Nanobody recognition of the phosphatase KdsC

The surface covered by the binder combined a helix bearing lysines and an exposed phenylalanine with neighbouring loops and short helical stretches of mixed polar and hydrophobic character. It belonged to KdsC, a 3-deoxy-D-manno-octulosonate 8-phosphate phosphatase from Oceanospirillales, and the binder was a nanobody of 118 residues. All structures were predicted, and every verdict on binding was computed from them rather than measured.

Target sequence: MDTQFLAQYAELEHGNVLMKKLPFLKLAIFDVDGVLTDGGLYFDGNGEMIKRFNVKDGVALKLLPQWGVDVAVITAKDSAPLRKRMSDLGIKHVYYGCHDKAAAFDDLMKTLKLEPEQVAYVGDDVIDLQVMPKIGVSLCPNDAHILLLRHCDICLHKAGGQGVAREVADLILATRMDLEAAYELAKRPEFEKK

Starting nanobody: QVQLQESGGGLVQAGGSLRLSCAASGSTSRISIMGWYRQAPGKEREFVAAIIRSGITNYADSVKGRFTISRDNAKNTVYLQMNSLKPEDTAVYYCAVDRLGTPSDIYWGQGTQVTVSS

In silico complex, binder last:
Amino acid sequence: MDTQFLAQYAELEHGNVLMKKLPFLKLAIFDVDGVLTDGGLYFDGNGEMIKRFNVKDGVALKLLPQWGVDVAVITAKDSAPLRKRMSDLGIKHVYYGCHDKAAAFDDLMKTLKLEPEQVAYVGDDVIDLQVMPKIGVSLCPNDAHILLLRHCDICLHKAGGQGVAREVADLILATRMDLEAAYELAKRPEFEKK
Amino acid sequence: QVQLQESGGGLVQAGGSLRLSCAASGSTSRISIMGWYRQAPGKEREFVAAIIRSGITNYADSVKGRFTISRDNAKNTVYLQMNSLKPEDTAVYYCAVDRLGTPSDIYWGQGTQVTVSS
């Protein structure tokens, strides 16, 4: 356990039940816009042409499965840059163009045969409240809508698009091991090729 | 509202065993994680063990191999079997349960004393 890192979060003070929920996690679910991105949309006459992702999140999203925490995405958007990013990261469970996030969540739980206590959800806007009451740990970026900031279990220090998935990965892994040890796999050349 | 009733504490010699129980009543339909914490005099409350509905467990390093947590979902009851007890295990033991929600609700028992004499 990386106690120095965890000391940054008031929600994780000694004896806090949230501190003990993170070790149970087997799945982290992310929204895209306002979470993996800053929420900006880059359009032309043909639709969304560009989507900005943070490279720090890429390492985190690849690392989590190596430590037994699968990654899924549920997003209301569907675009070529989004599909390319998900494919390049090797994310197997992606729900594109999904406006009924609760139904997607239920399908995902059935597919993976997981309990709610084993799931984290990271969202930034009101649509994400469809899922958050159903899961073990809810998280939001520091620039999330006020209703998420009020009701999430953990408010992250990063804003959307500024390394949110990296911060989530660090939180989960820090409850289990020293972060230096957790990131040893990420130093290897073959880690980047996937 | 969830009410927690702990039992099974007491005095025991080092190397002995005790079994704690905690029954939840009231609005129990969304209870997820059940667990045990302890507080020794002059120290902060610390985690002991937790168990989710499917039976997956998590233990503090100081109790691994000596303590076993279990639950009966039909009775909304969690148990802590404490073996090979040490004087360092002397504390008030608290049952804690989590209800799913946004944010989740956490409920605590009143505590039961465990005293391990040398």

Residues are numbered sequentially along each chain, not by an antibody scheme. Every change was made in the nanobody, and each step was compared with the reference, the best design up to that point, beginning with the starting sequence.

1. R53F replaced a CDR2 arginine that only grazed the target's Glu115 and Glu117. T102V replaced a CDR3 threonine that lay against the target's His151 and hydrogen-bonded to it through the backbone. Predicted affinity weakened greatly, and the reference stood. The variant could not be placed reliably on the target. Losing a positive charge near the glutamates may have mattered, as may losing the threonine hydroxyl.

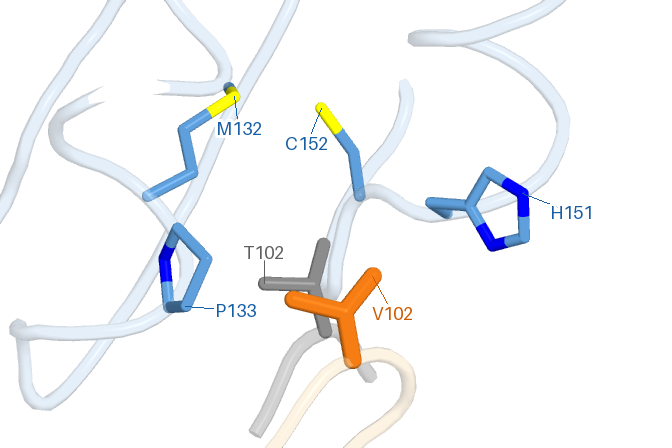
T102V laid onto the earlier design's pose near the target's Met132, Pro133, His151 and Cys152, with the old side chain gray, the new one orange and target residues blue. Each close-up shows one of several predicted models, with close polar atoms joined by dashes; the text counts only contacts that most of the models share.

2. D98I and I106D exchanged residue types within CDR3, where Asp98 had formed a salt bridge with the target's Lys21 and Ile106 had rested on its Val17. Modelled engagement faded sharply, and both changes were dropped. No dependable pose emerged. Isoleucine cannot pair with a lysine, and an aspartate at 106 apparently did not compensate.

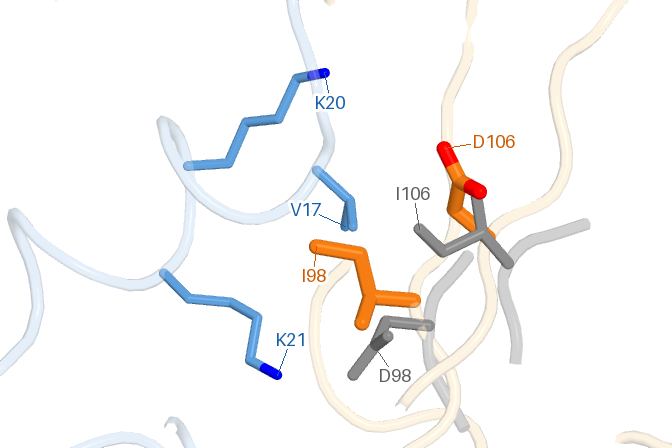
D98I and I106D with the target's Val17, Lys20 and Lys21.

3. N58S shortened a CDR2 asparagine lying on the target's Phe24, while T102R put a long cation in place of the threonine at the target's His151. The complex was predicted to be more loosely bound, and the reference was kept. The binding geometry was uncertain, so no particular contact could be blamed.

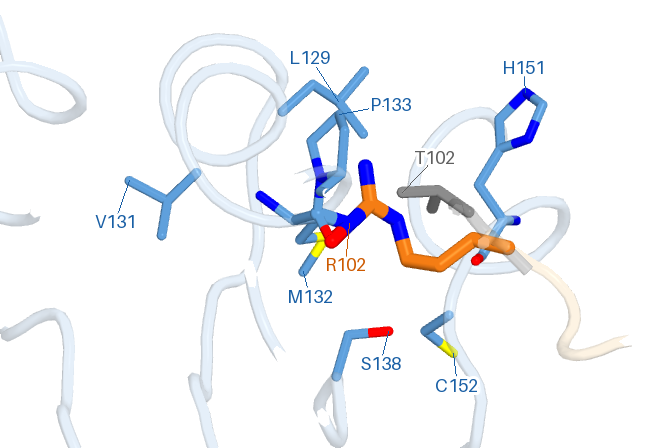
T102R among target residues including Met132, Pro133, Ser138 and His151.

4. I56S and I106E replaced isoleucines that touched the target's Phe24 and Val17, respectively. Predicted affinity improved greatly, and this variant became the reference. Ser56 still met Phe24, and Glu106 formed a salt bridge with the target's Lys20. The binder's Ile33 and Tyr37 also settled against Lys20, Tyr37 leaving Val17, and its Asn58 hydrogen-bonded to the target backbone at Met19. A lysine offers both a charged tip and a hydrocarbon stem, and engaging both plausibly helped, although Ser56 may have contributed too. Unlike step 2, this step added an acid while retaining Asp98.

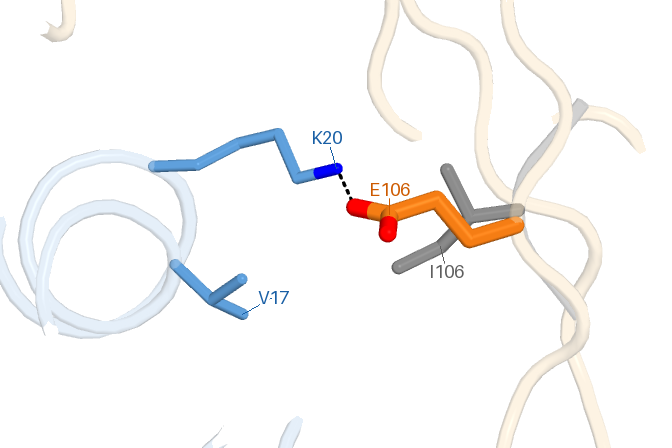
I106E with the target's Val17 and Lys20.

5. I33V trimmed a CDR1 residue touching the target's Lys20, Lys21, Phe24 and Glu117, and I51V trimmed a CDR2 residue at the fringe of Phe24. S104K replaced a CDR3 serine hydrogen-bonded to the target's Lys21 and, through the backbone, Asp153. Computed engagement intensified, and all three changes entered the reference. Val33 kept Lys20 and Glu117, while Val51 stayed peripheral. Lys104 formed a salt bridge with Asp153 and hydrogen bonds to the target's Ser138 and Ile135 backbone, though the binder's Thr102 lost the target's Met132 and its Pro103 lost His151. Either the new polar contacts or an easier fit of the valines could have produced the gain.

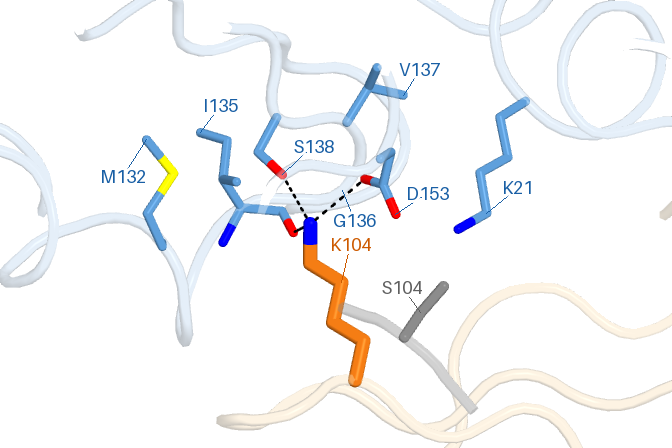
S104K among target residues including Lys21, Ile135, Ser138 and Asp153.

6. T57S altered a CDR2 threonine that scarcely reached the target's Phe24. N58W replaced the asparagine that bonded to the target's Met19 backbone and lay against Pro23 and Phe24. The modelled complex seemed far more loosely bound, and the variant was set aside. Ser57 made no lasting contact, and Trp58 touched Phe24 and bonded to the target's Lys20 backbone. The pose shifted, taking the binder's Ala50 and Ile52 off Phe24 and bringing its Phe47 onto it. The large indole may have disrupted the existing fit around that ring.

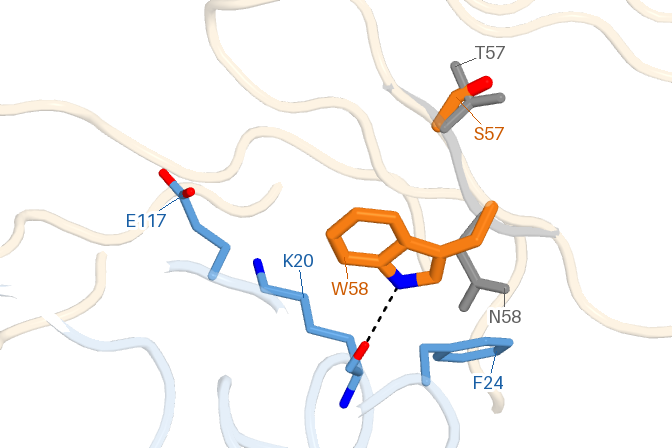
N58W and T57S with the target's Lys20, Phe24 and Glu117, the old binder laid onto the new pose.

7. S32K lengthened a CDR1 serine resting on the target's Glu117, and V51L enlarged the valine at the edge of its Phe24. Predicted affinity fell steeply, leaving the reference in place. No trustworthy pose was obtained. A lysine beside a glutamate looks complementary, but there may have been too little room for it, or leucine may have disturbed CDR2.

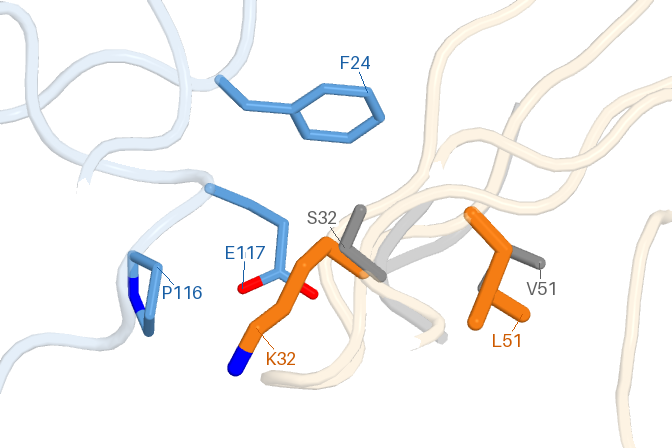
S32K and V51L laid onto the earlier design's pose near the target's Phe24, Pro116 and Glu117.

8. S32L and R53K changed residues at the target's Glu117, which Ser32 touched and Arg53 by now held in a salt bridge. N58H replaced the asparagine at the target's Met19, Pro23 and Phe24. Engagement was predicted to fade, and none of these changes was retained. Leu32 still touched Glu117, but Lys53 hardly did, and His58 kept the packing without the Met19 hydrogen bond. The binder's Lys104 also traded its bonds to the target's Ile135 and Ser138 for one to Cys152. Arginine's broad guanidinium group may have suited Glu117 better than lysine's amine.

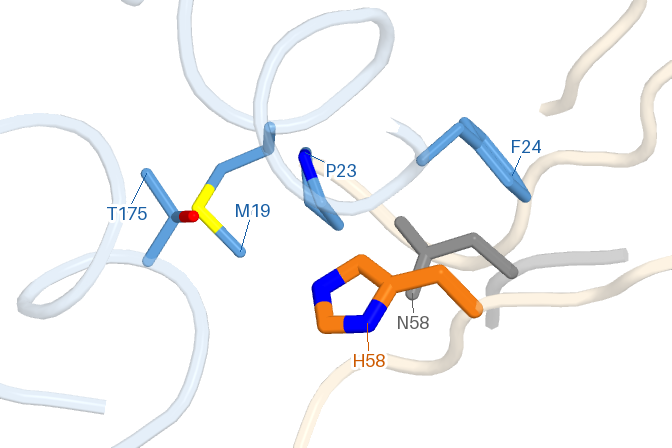
N58H with the target's Met19, Pro23, Phe24 and Thr175.

9. L100F enlarged a CDR3 leucine lying on the target's Pro116. K104P removed the lysine bonded to the target's Ile135, Ser138 and Asp153. The complex seemed more tightly bound in the prediction, and the variant became the reference. Phe100 spanned Pro116, Glu117 and Ile135, whereas Pro104 merely brushed the target. The binder's Pro103 regained the target's His151, and its Ser54 met Glu115. The lysine's polar bonds thus appeared dispensable in this setting. Broader aromatic packing, a loop stiffened by proline, or both may have outweighed them.

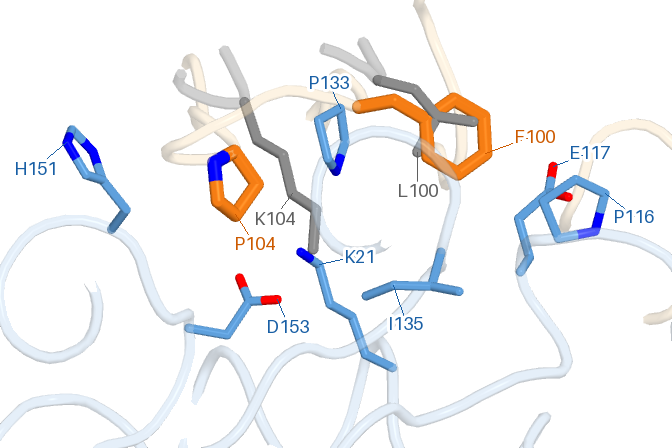
L100F and K104P among target residues including Pro116, Glu117, Ile135, His151 and Asp153.

10. S32N changed the serine on the target's Glu117, and V51I restored the original isoleucine near its Phe24. Predicted affinity weakened, and the reference was unchanged. Asn32 and Ile51 touched the target much as their predecessors had, so the contacts did not explain the decline.

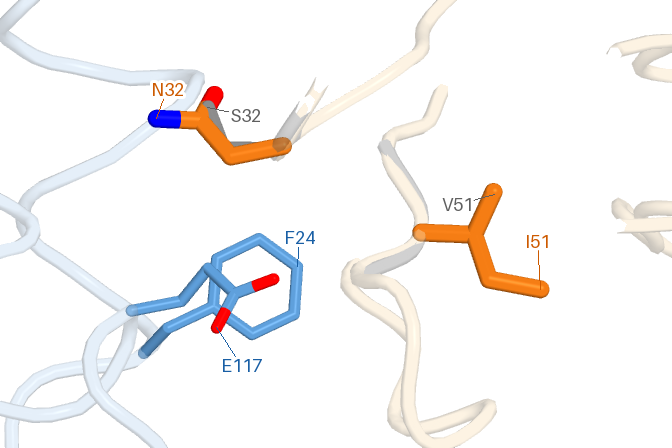
S32N and V51I with the target's Phe24 and Glu117.

11. N58Q extended the asparagine on the target's Pro23 and Phe24, and E106Y replaced the glutamate paired with its Lys20. Modelled engagement faded markedly, and the variant was discarded. Gln58 kept the same packing, while Tyr106 lay on the target's Val17. The binder's Asp98 lost its own salt bridge to Lys20, and its Tyr37 moved from the target's Asn16 to Gly15. The collapse of charge pairing at Lys20 was the likeliest cause.

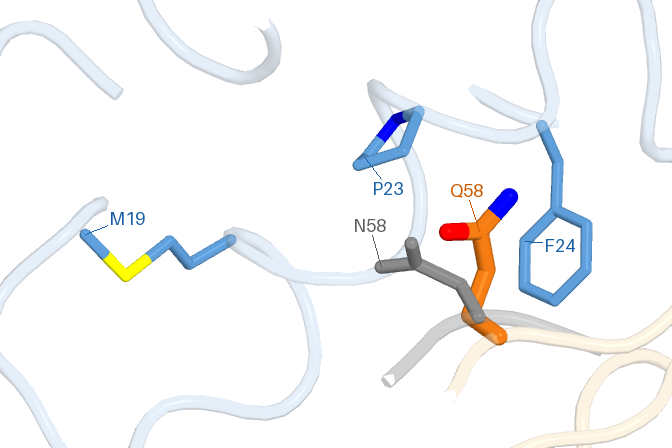
N58Q with the target's Met19, Pro23 and Phe24.

12. F100L reversed the enlargement that had covered the target's Pro116, Glu117 and Ile135, and E106F replaced the acid bound to its Lys20. The computed complex seemed much looser, and the reference held. Leu100 reached only Pro116, Phe106 lay on the target's Val17, and the binder's Tyr37 left Lys20. Isoleucine, tyrosine and phenylalanine at 106 had now all contacted Val17, which seemed a poor substitute for the salt bridge, though the smaller residue at 100 may have shared the blame.

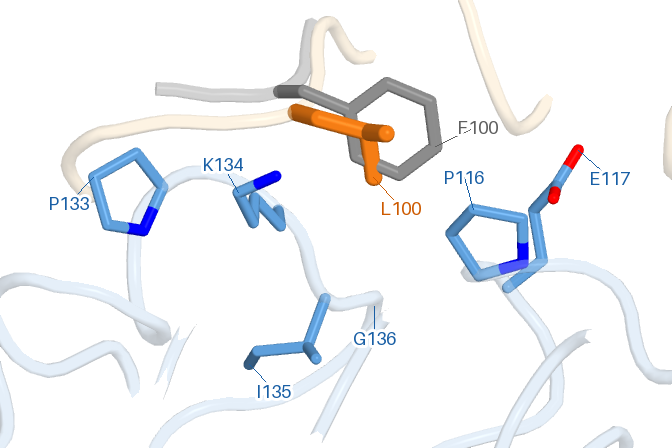
F100L among target residues including Pro116, Glu117 and Ile135.

13. V33L enlarged the valine on the target's Lys20, and T57I replaced the threonine just within reach of its Phe24. Predicted affinity dropped sharply, and neither change was kept. Leu33 added contacts with the target's Lys21 and Phe24, while Ile57 remained marginal. The extra contact may have reflected crowding, although the isoleucine could also have been responsible.

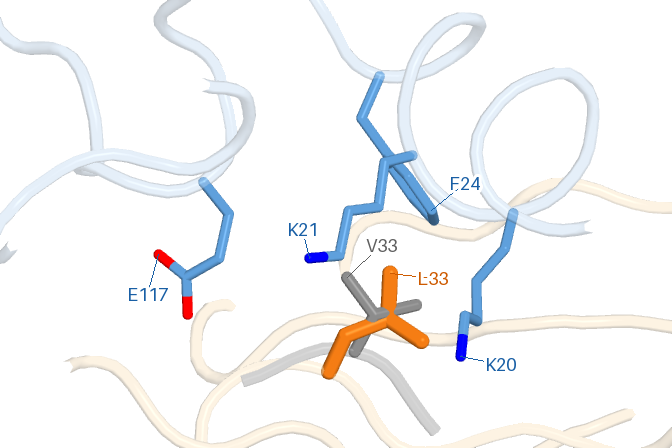
V33L with the target's Lys20, Lys21, Phe24 and Glu117.

14. V51M lengthened the valine bordering the target's Phe24, and P104N replaced the proline that skimmed its Lys21, His151 and Asp153. Engagement was expected to fade greatly, so the reference remained. Met51 stayed marginal, and Asn104 made backbone-mediated hydrogen bonds with the target's Cys152 and Asp153. However, the binder's Thr102 lost its packing on His151, and its Arg53 on Glu117. The new bonds may not have repaid the loss of proline's rigidity, or methionine may have unsettled CDR2.

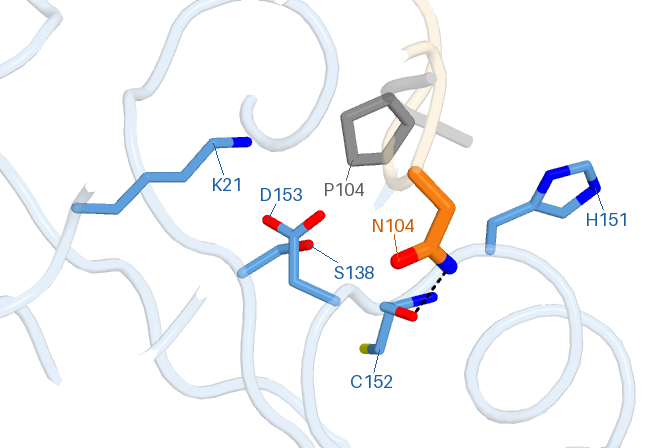
P104N among target residues including His151, Cys152 and Asp153.

15. S56H enlarged the serine on the target's Phe24, and P103I replaced the proline on its His151. The predicted complex was far more loosely bound, and both changes were rejected. His56 still touched Phe24, but Ile103 had no stable partner. The proline ring probably helped present CDR3 to His151, and a small residue may have been preferable at 56, as step 4 also suggested.

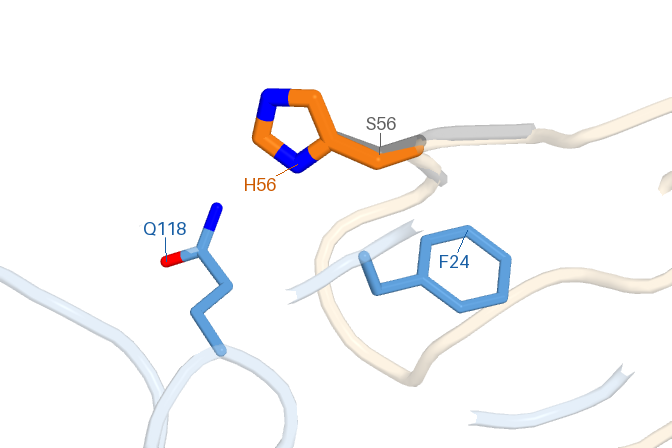
S56H with the target's Phe24 and Gln118.

16. N58S shortened the asparagine on the target's Pro23 and Phe24, and P103F put an aromatic ring in place of the proline on its His151. Predicted affinity weakened greatly, and the reference was retained. Both new residues kept those partners, yet the binder's Thr102 left His151 and its Arg53 lost packing and a backbone hydrogen bond at the target's Glu117. Touching His151 was apparently not enough, perhaps because proline also shaped the loop. Ser58, already part of a setback in step 3, was equally suspect.

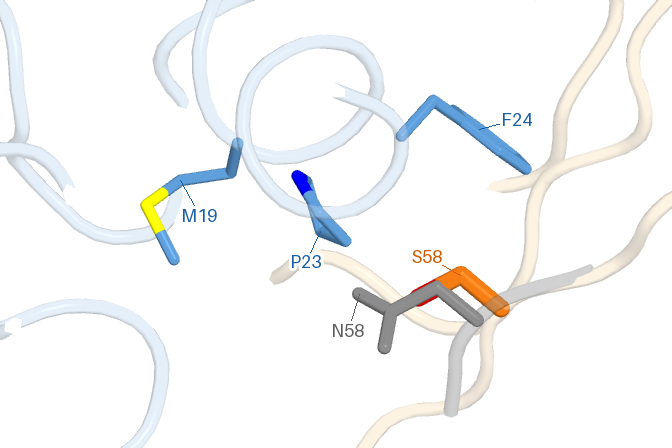
N58S with the target's Met19, Pro23 and Phe24.

17. V33I restored the original isoleucine where valine touched the target's Lys20. G101K added a long side chain to a CDR3 glycine that barely met the target's Met132 and Pro133. Modelled engagement faded strongly, and the reference stood. Ile33 again reached the target's Lys21, Phe24 and Glu117, Lys101 found no steady partner, and the binder's Arg53 stopped packing on Glu117. Crowding at 33 would fit step 13, but the loop may also have needed glycine's backbone freedom.

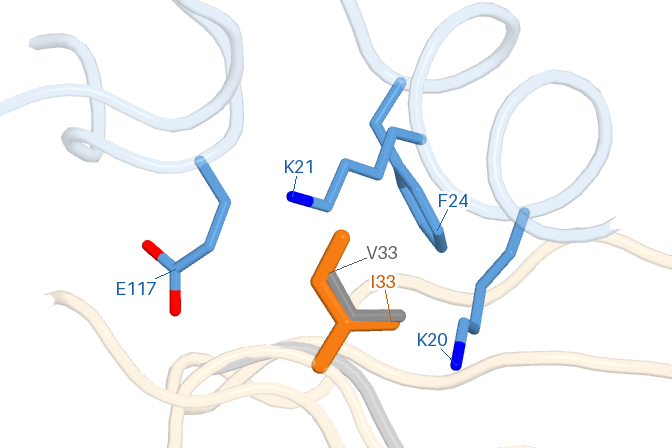
V33I with the target's Lys20, Lys21, Phe24 and Glu117.

The best design overall was that of step 9, which differed from the start by I33V, I51V, I56S, L100F, S104P and I106E. Its interface was modelled with confidence, and it was predicted to bind far better than the starting nanobody.

Final nanobody: QVQLQESGGGLVQAGGSLRLSCAASGSTSRISVMGWYRQAPGKEREFVAAVIRSGSTNYADSVKGRFTISRDNAKNTVYLQMNSLKPEDTAVYYCAVDRFGTPPDEYWGQGTQVTVSS

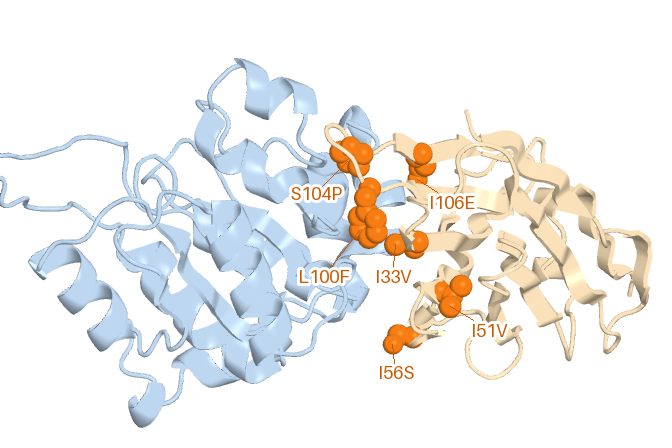
The whole final complex, with the target pale blue, the binder pale orange and side chains that differ from the start as orange spheres.

Because changes always came in groups, the preferences of individual positions remain inferences. The predictions most clearly favored surrounding the target's Lys20, with acids at binder positions 98 and 106 to pair with its charge and Val33, Tyr37, Phe47 and Ala50 packed against it. At the target's Phe24 they favored the binder's Ala50, Ile52, a small Ser56 and Asn58, every replacement of which accompanied a decline. The target's Glu117 was best met by a small serine at 32 and an arginine at 53, with an aromatic residue at 100 extending across Pro116, Glu117 and Ile135. Near the target's His151, the favored CDR3 ran Gly101, Thr102, Pro103 and Pro104, suggesting that loop shape counted for more than additional hydrogen bonds. The predictions argued against hydrophobic residues in place of either acid, anything larger than valine at 33 or 51, added bulk at 32 or around Phe24, and replacing the glycine or prolines of that CDR3 segment.